The target was an ester cyclase from Cyanophyceae, the cyanobacteria, and the sequence used may be just one domain of it. The site lay mostly across its strands, taking in neighbouring loops and a little helix. The binder was a nanobody.

Target sequence: MSSQIEIVQQVAEGDRVVSYIISHGKHRGSFYGIAPTGRSISTSVIRIDRIQDGKIAEHWSVSDAAGLMQQLQS

Starting nanobody: QVQLVESGGGSAQPGGSLRLSCAVSGSFFIINEVGWFRQAPGKQRELVARIDSIFGFTNYADSVKGRFTISRDNGWNTVYLQSNSLKPEDSAVYYCNVDVLDERSREYYDYWGQGTQVTVSS

This is the structural model for those sequences.
Amino acid sequence: MSSQIEIVQQVAEGDRVVSYIISHGKHRGSFYGIAPTGRSISTSVIRIDRIQDGKIAEHWSVSDAAGLMQQLQS
Amino acid sequence: QVQLVESGGGSAQPGGSLRLSCAVSGSFFIINEVGWFRQAPGKQRELVARIDSIFGFTNYADSVKGRFTISRDNGWNTVYLQSNSLKPEDSAVYYCNVDVLDERSREYYDYWGQGTQVTVSS
Repeated sequence: MSSQIEIVQQVAEGDRVVSYIISHGKHRGSFYGIAPTGRSISTSVIRIDRIQDGKIAEHWSVSDAAGLMQQLQS
Repeated sequence: QVQLVESGGGSAQPGGSLRLSCAVSGSFFIINEVGWFRQAPGKQRELVARIDSIFGFTNYADSVKGRFTISRDNGWNTVYLQSNSLKPEDSAVYYCNVDVLDERSREYYDYWGQGTQVTVSS
């Protein structure tokens, strides 16, 4: 198993689901040109999905990309 | 429940291209990882490409690096494998594999599609 998703909190209203997620894993693959380092890493994501007909019709997310890049470069 | 349907397989000439698709349907799950695997007759199933949904990391088998690209649409309803510069050695049944976190049970489940045949003439 490559990574572990932790659902910190979820809220739903109407056809929208908001999820606050932390993913924990290891740097096992290429990312923005950075070859795998094997380092333990984590990142947080807040995502909003609008669900229609059992599918994600719209998707928005904000992630801590700067924090992830710092973990990979330090 | 998650269902996976692969498509886009078929016949190609050496040097040709095919775009494989994996339609992902179902409710109440978060995709953790998607992989494309392949199996030729008499051989073991092997990883071709994978992508991590949250971190975005990719991995490719050495035999396909630089020729194959895994990607997906914004909502992860479809995952793709762009297969360029095809060789006869790429002939196999290609399978989509999805690892998900079930939002309700908080347990991980692994799902496989039925496969799509790719045949590259020699």

Numbering ran sequentially along each chain, not by an antibody scheme. Every structure and every shift in binding was a computed prediction, with no measurement to confirm it.

At the start, the nanobody's CDR1 and CDR3 loops gathered around target Ile5 and Ile7, while CDR2 laid two phenylalanines near target Ile41. Each trial was built on the best design so far, the baseline, and its swaps were kept only if it ranked better.

## Trial 1

We began with leucine in place of Phe57, whose CDR2 ring rested against target His27, Gly29, Phe31 and Ile41. The design ranked worse. Leucine found no lasting contact and the pose shifted, suggesting that being hydrophobic was not enough here.

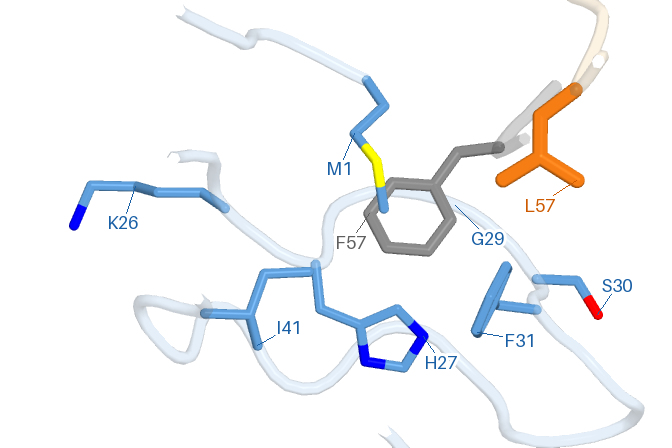
Leucine (new, orange) in place of Phe57 (old, gray), with target residues in blue, including His27, Gly29 and Phe31. The close-ups each come from a single predicted structure, whose polar contacts are dashed; some don't hold up in repeat predictions, and the text doesn't count them.

## Trial 2

Next came isoleucine in place of Phe57, facing the same target loop and Ile41. This ranked far worse. Isoleucine reached target Gly29 and Phe31 but missed His27 and Ile41, so its short, branched shape probably followed the surface poorly.

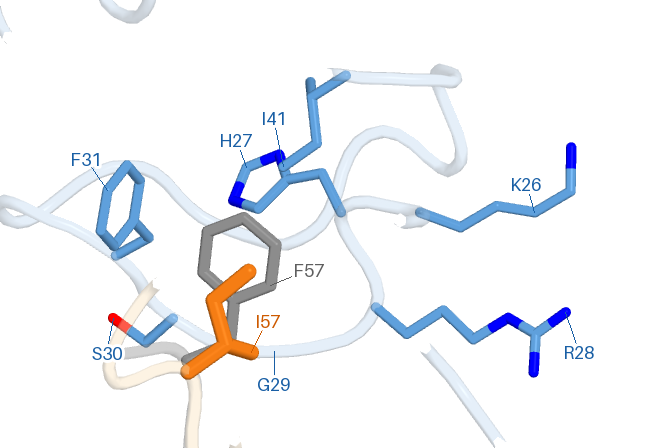
Isoleucine in place of Phe57, near target His27, Gly29, Phe31 and Ile41.

## Trial 3

CDR1 received phenylalanine in place of Asn32 and glutamine in place of Glu33. Asn32 had hydrogen-bonded to target Ser3 and touched Ile5, while Glu33 had bonded to target Ser2. The pair ranked far worse. Of those contacts, only the one with Ile5 survived, and the binder moved. The lost hydrogen bonds may have held it in register, though neither swap was tested alone.

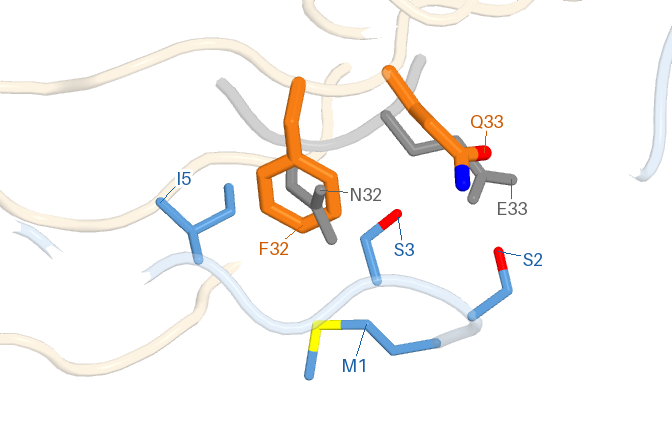
Phenylalanine in place of Asn32 and glutamine in place of Glu33, near target Ser2, Ser3 and Ile5.

## Trial 4

With glycine in place of Phe57, we returned to the ring beside target His27 and Phe31. The result ranked far worse. Glycine only grazed target Ser30. Without a side chain it presumably had little to offer that loop, and it may also have loosened CDR2.

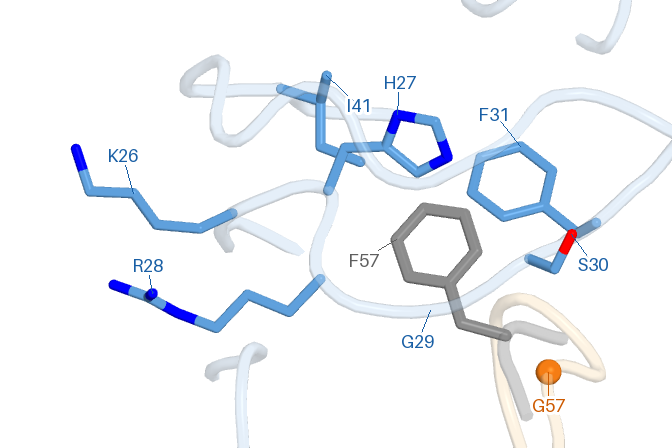
Glycine in place of Phe57, near target His27, Ser30 and Phe31.

## Trial 5

Over in CDR3, phenylalanine went in place of Tyr108, which had touched target Met1 and hydrogen-bonded to the backbone of target Ile5. It ranked about the same, so tyrosine stayed. The new ring lay against target Gln4 and Ile5, perhaps making up in packing for the missing bond.

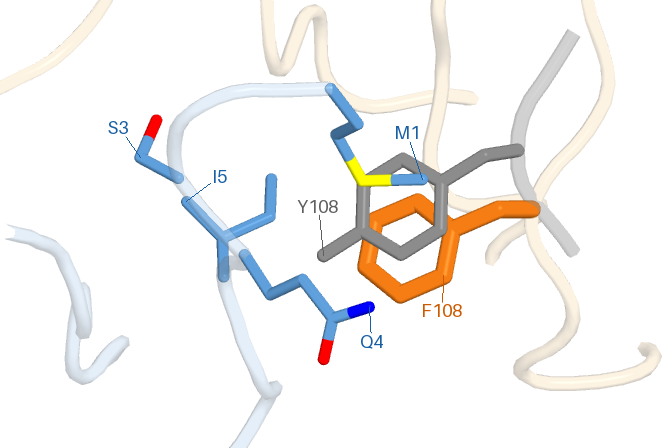
Phenylalanine in place of Tyr108, near target Met1, Gln4 and Ile5.

## Trial 6

The next swap put methionine in place of Ile30, a CDR1 residue sitting on target Ile7 and Ile21. The design ranked roughly level with the baseline. Methionine kept both partners and added target Ile5, while binder Asn32 lost its contact there, which looked like an even trade.

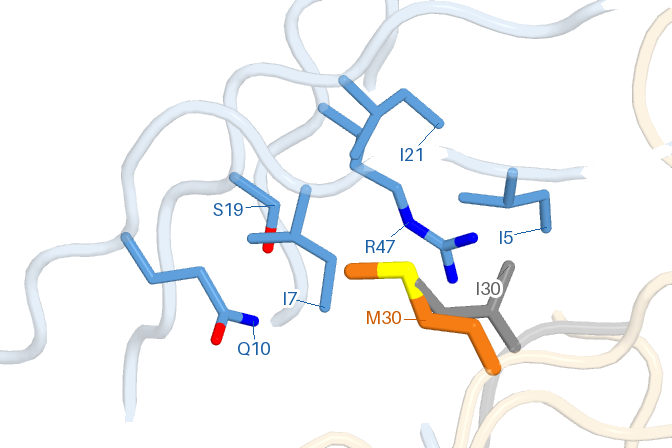
Methionine in place of Ile30, near target Ile5, Ile7 and Ile21.

## Trial 7

CDR2 then took lysine in place of Ile54, which had leaned on target Ile5 and Ser23. That ranked worse. Lysine kept both contacts and added a hydrogen bond to target Ser3, so the likely cost was partly burying a charge with no opposite charge to meet it.

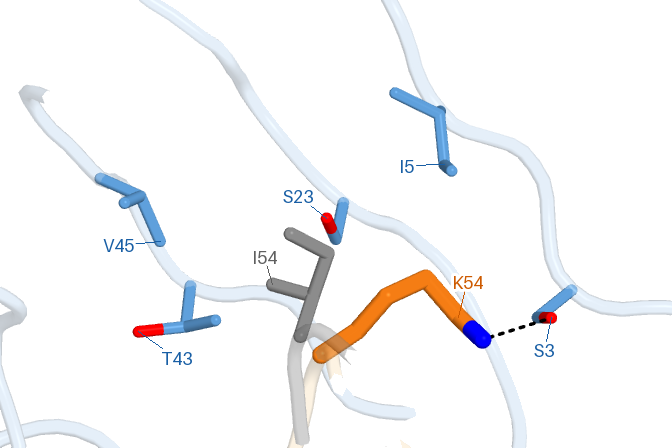
Lysine in place of Ile54, near target Ser3, Ile5 and Ser23.

## Trial 8

Here histidine in place of Phe55 came with phenylalanine in place of Tyr108. Phe55 had covered a broad target patch including Ser23, Ile41, Thr43 and Leu68, and Tyr108 had met target Met1 and Ile5. The ranking hardly moved.

Histidine touched only target Thr43, but hydrogen-bonded to it, and Phe108 again lay on target Gln4 and Ile5. Binder Asp52 also gained a salt bridge to target Arg28. Polar gains may have offset the lost packing.

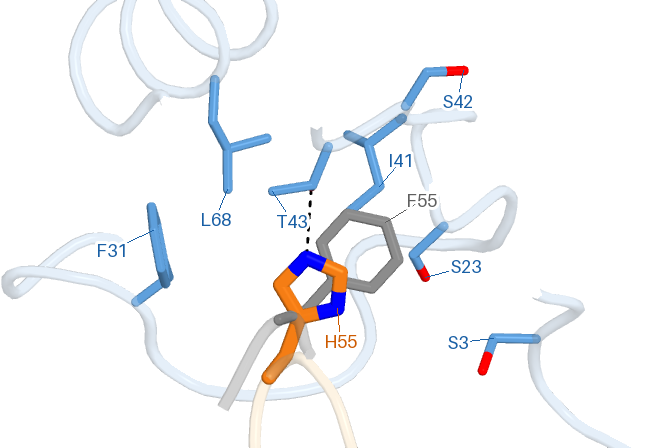
Histidine in place of Phe55, near target Ile41, Thr43 and Leu68.

## Trial 9

Two CDR3 swaps followed: glutamate in place of Asp99, which just brushed target Met1, and lysine in place of Glu107, which had no consistent partner. The design ranked better and became the baseline.

The longer Glu99 settled against Met1, Lys107 stayed off the target, and binder Ile30 picked up target Ile5. Extra reach or the altered loop charge could have helped, but the two effects could not be separated.

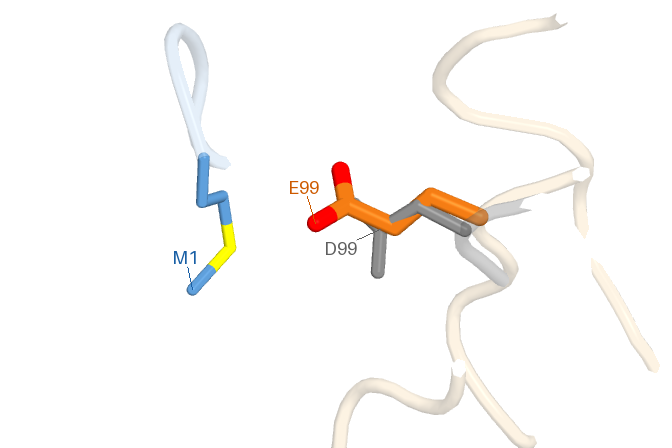
Glutamate in place of Asp99, beside target Met1.

## Trial 10

On that baseline came serine in place of Ile30 and isoleucine in place of Glu103. Ile30 now rested on target Ile5 and Ile7, and Glu103 hydrogen-bonded to target Gln10. Together they ranked far worse. The binder could not be placed reliably, leaving no contacts to interpret. Removing a hydrophobic anchor along with a polar link was one plausible cause.

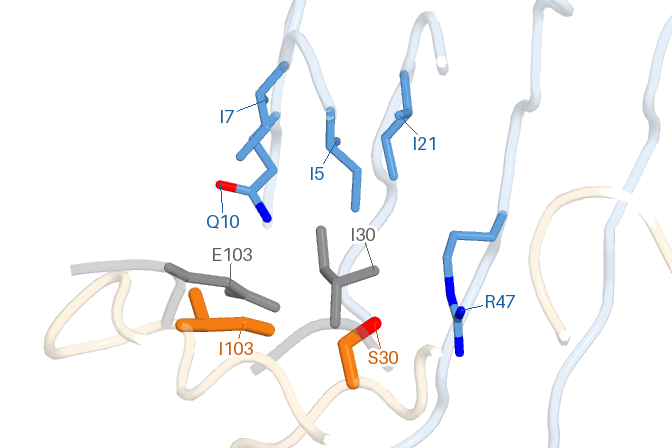
Serine in place of Ile30 and isoleucine in place of Glu103, with target Ile5, Ile7 and Gln10.

## Trial 11

Glutamate was tried in place of Phe57, which still lay against target His27, Gly29, Phe31 and Ile41. It ranked far worse. Glutamate hydrogen-bonded to the target backbone at Arg28 and Gly29 but gave up the other three partners. Those bonds probably could not repay the cost of drawing a charged group out of water.

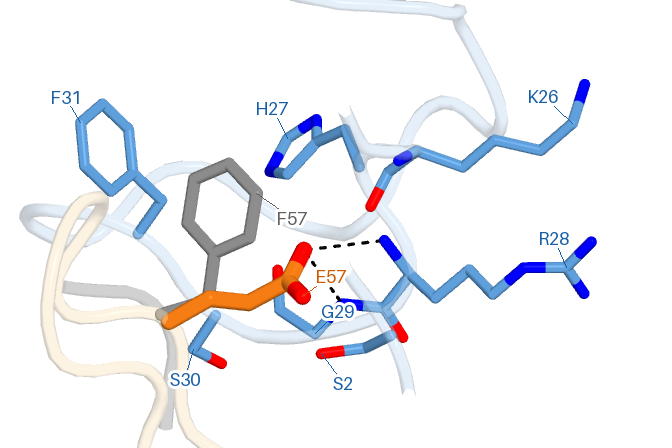
Glutamate in place of Phe57, near target Arg28, Gly29 and Phe31.

## Trial 12

Methionine in place of Ile30 came up again, now with the isoleucine on target Ile5 and Ile7. This time the design ranked far worse. Methionine touched target Ile5 and Ile21 but left Ile7, which it had kept in trial 6. That may have mattered, although the contacts hardly explained so large a drop.

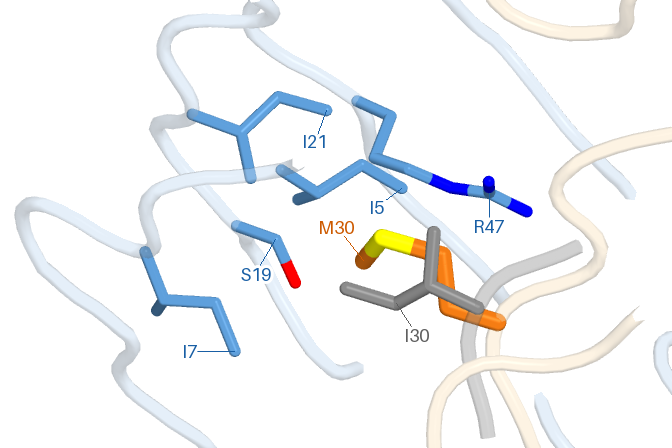
Methionine in place of Ile30, with target Ile5, Ile7 and Ile21.

## Trial 13

Arginine went in place of both Thr58 and Glu103. Thr58 had paired backbone to backbone with target Ser30, and Glu103 had bonded to target Gln10. The combination ranked worse.

Arg58 had no stable contact. Arg103 hydrogen-bonded to target Ser19 and formed a salt bridge with target Asp49, but sat close to target Arg47. Repulsion there, or the lost backbone pairing, may have outweighed the gains.

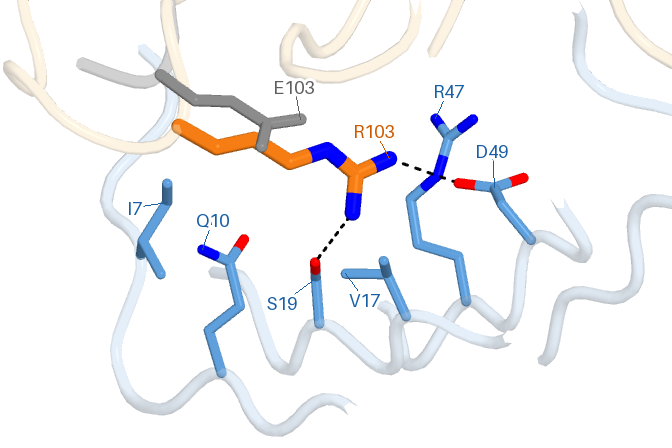
Arginine in place of Glu103, near target Gln10, Ser19, Arg47 and Asp49.

## Trial 14

Then came phenylalanine in place of Ser53, a CDR2 residue with no regular target contact. This ranked better and was carried forward into the baseline.

The ring made no steady contact either. Elsewhere, binder Gly26 and Ser27 gained hydrogen bonds to the target backbone at Ile56 and Gly54, while framework Asn74 and Asn77 lost theirs. The effect was presumably indirect, perhaps through how the binder's loops sat.

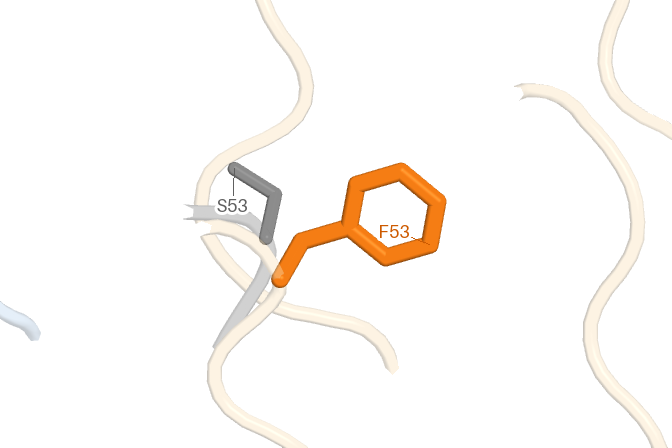
Phenylalanine in place of Ser53, with no target residue near enough to draw.

## Trial 15

Threonine in place of Asn32 was paired with histidine in place of Ile54. Asn32 had bonded to the backbone of target Ser3 and touched Ile5, and Ile54 had touched target Ser23. The design ranked worse.

Threonine kept only the Ile5 contact, while histidine spread across target Ile5, Ile21, Ser23 and Val45. Either the missing bond or a polar ring among hydrophobic neighbours could have been responsible.

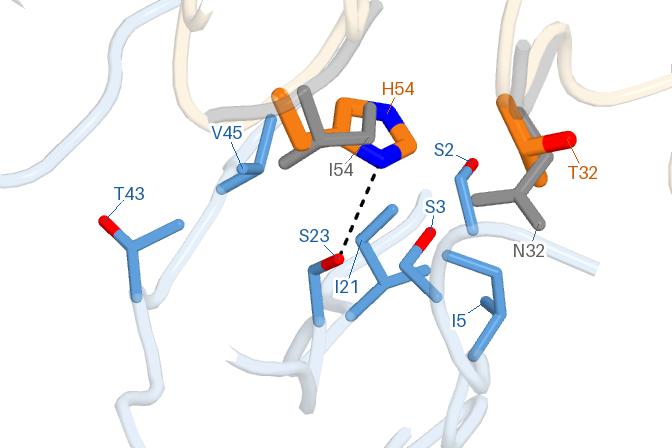
Histidine in place of Ile54 and threonine in place of Asn32, near target Ser3, Ile5, Ile21 and Ser23.

## Trial 16

Aspartate in place of Gly56 changed a CDR2 position that skimmed target Ser30 and Phe31. It ranked worse. Aspartate pressed against Phe31, probably a poor neighbour for a charge, and the loop may also have missed glycine's flexibility.

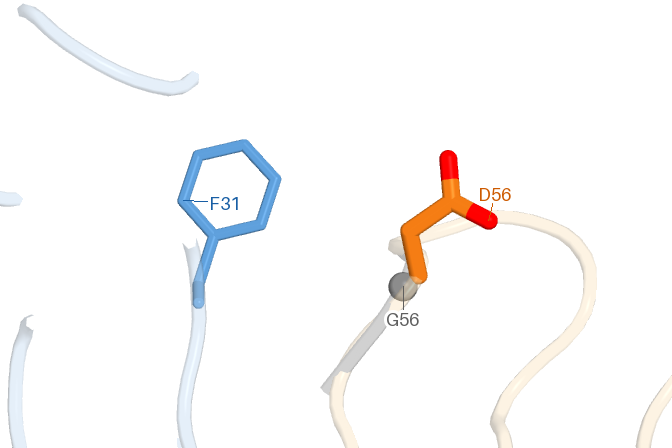
Aspartate in place of Gly56, beside target Phe31.

## Trial 17

This trial put tyrosine in place of Asp52, a hydrogen-bond partner of target Ser3, and asparagine in place of Phe55, on the broad patch around target Thr43. The pair ranked worse. Tyrosine lay against target Ser2 and Arg28 without that bond, and asparagine touched only Thr43. Unlike histidine earlier, it made no hydrogen bond there, so the losses from the two swaps may have gone unrepaid.

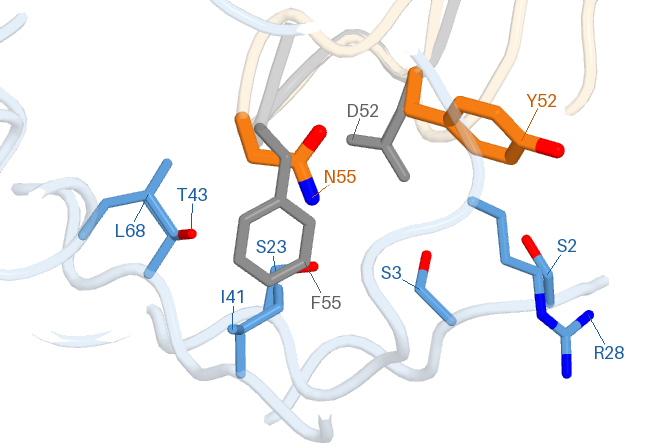
Asparagine in place of Phe55 and tyrosine in place of Asp52, near target Ser2, Ser3, Arg28 and Thr43.

## Trial 18

With arginine in place of Ile54, we revisited the side chain resting on target Ser23. The design ranked far worse. Arginine bonded to target Ser3 and touched Ile5 and Ser23, but binder Asn32 and Glu33 lost their hydrogen bonds. A long, charged group again seemed ill suited here.

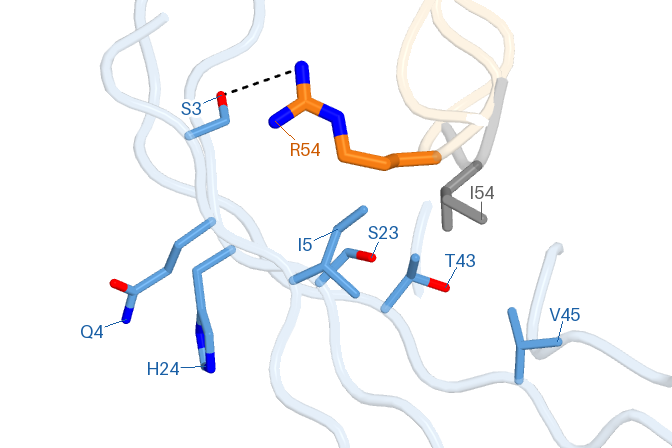
Arginine in place of Ile54, near target Ser3, Ile5 and Ser23.

## Trial 19

Glutamine went in place of Phe57, which by now reached target Leu72 as well as its earlier partners. It ranked about the same, and phenylalanine stayed. Glutamine touched target Gly29 and Phe31 and hydrogen-bonded to the backbone of Lys26, Arg28 and Gly29. Its neutral amide apparently made up for the ring without the cost of glutamate's charge.

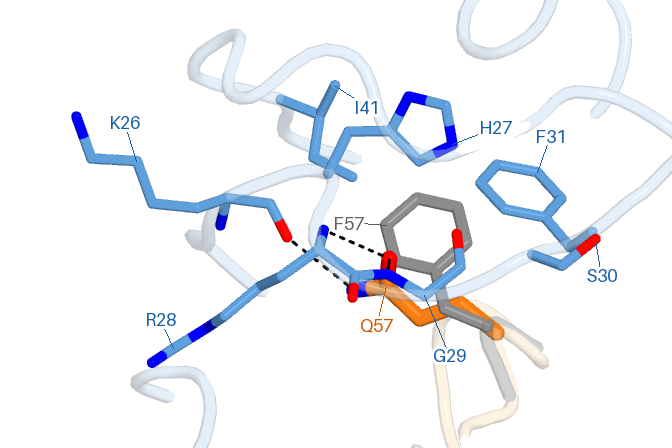
Glutamine in place of Phe57, near target Lys26, Arg28, Gly29 and Phe31.

## The design and its lessons

The overall best came from trial 14, carrying phenylalanine in place of Ser53, glutamate in place of Asp99 and lysine in place of Glu107. It ranked far better than the start, and its interface was predicted with confidence.

Final nanobody: QVQLVESGGGSAQPGGSLRLSCAVSGSFFIINEVGWFRQAPGKQRELVARIDFIFGFTNYADSVKGRFTISRDNGWNTVYLQSNSLKPEDSAVYYCNVEVLDERSRKYYDYWGQGTQVTVSS

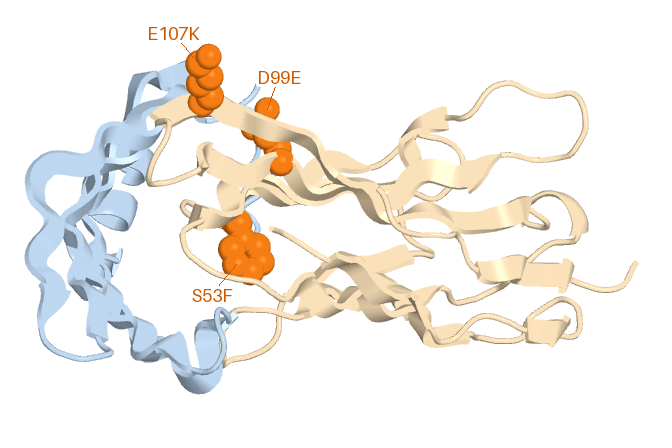
The final complex, with the target pale blue, the binder pale orange and the changed side chains as orange spheres.

So what did this target want? The predictions favored hydrophobic cover for its Ile5 and Ile7, supplied by binder Ile30 and Leu101. Around that, they favored keeping polar links: binder Asn32, Glu33, Asp52 and Glu99 to target Ser2 and Ser3, binder Glu103 to target Gln10, and the backbone of binder Thr58 to target Ser30.

In CDR2, they favored isoleucine at 54, a ring at 55, glycine at 56, and either phenylalanine or a neutral, backbone-bonding glutamine at 57. They argued against positive charge at 54, negative charge at 56 or 57, and glycine or branched aliphatic side chains at 57, while methionine at 30 was unreliable. The predicted gains came from leaving the main contacts in place and changing positions that had scarcely touched the target.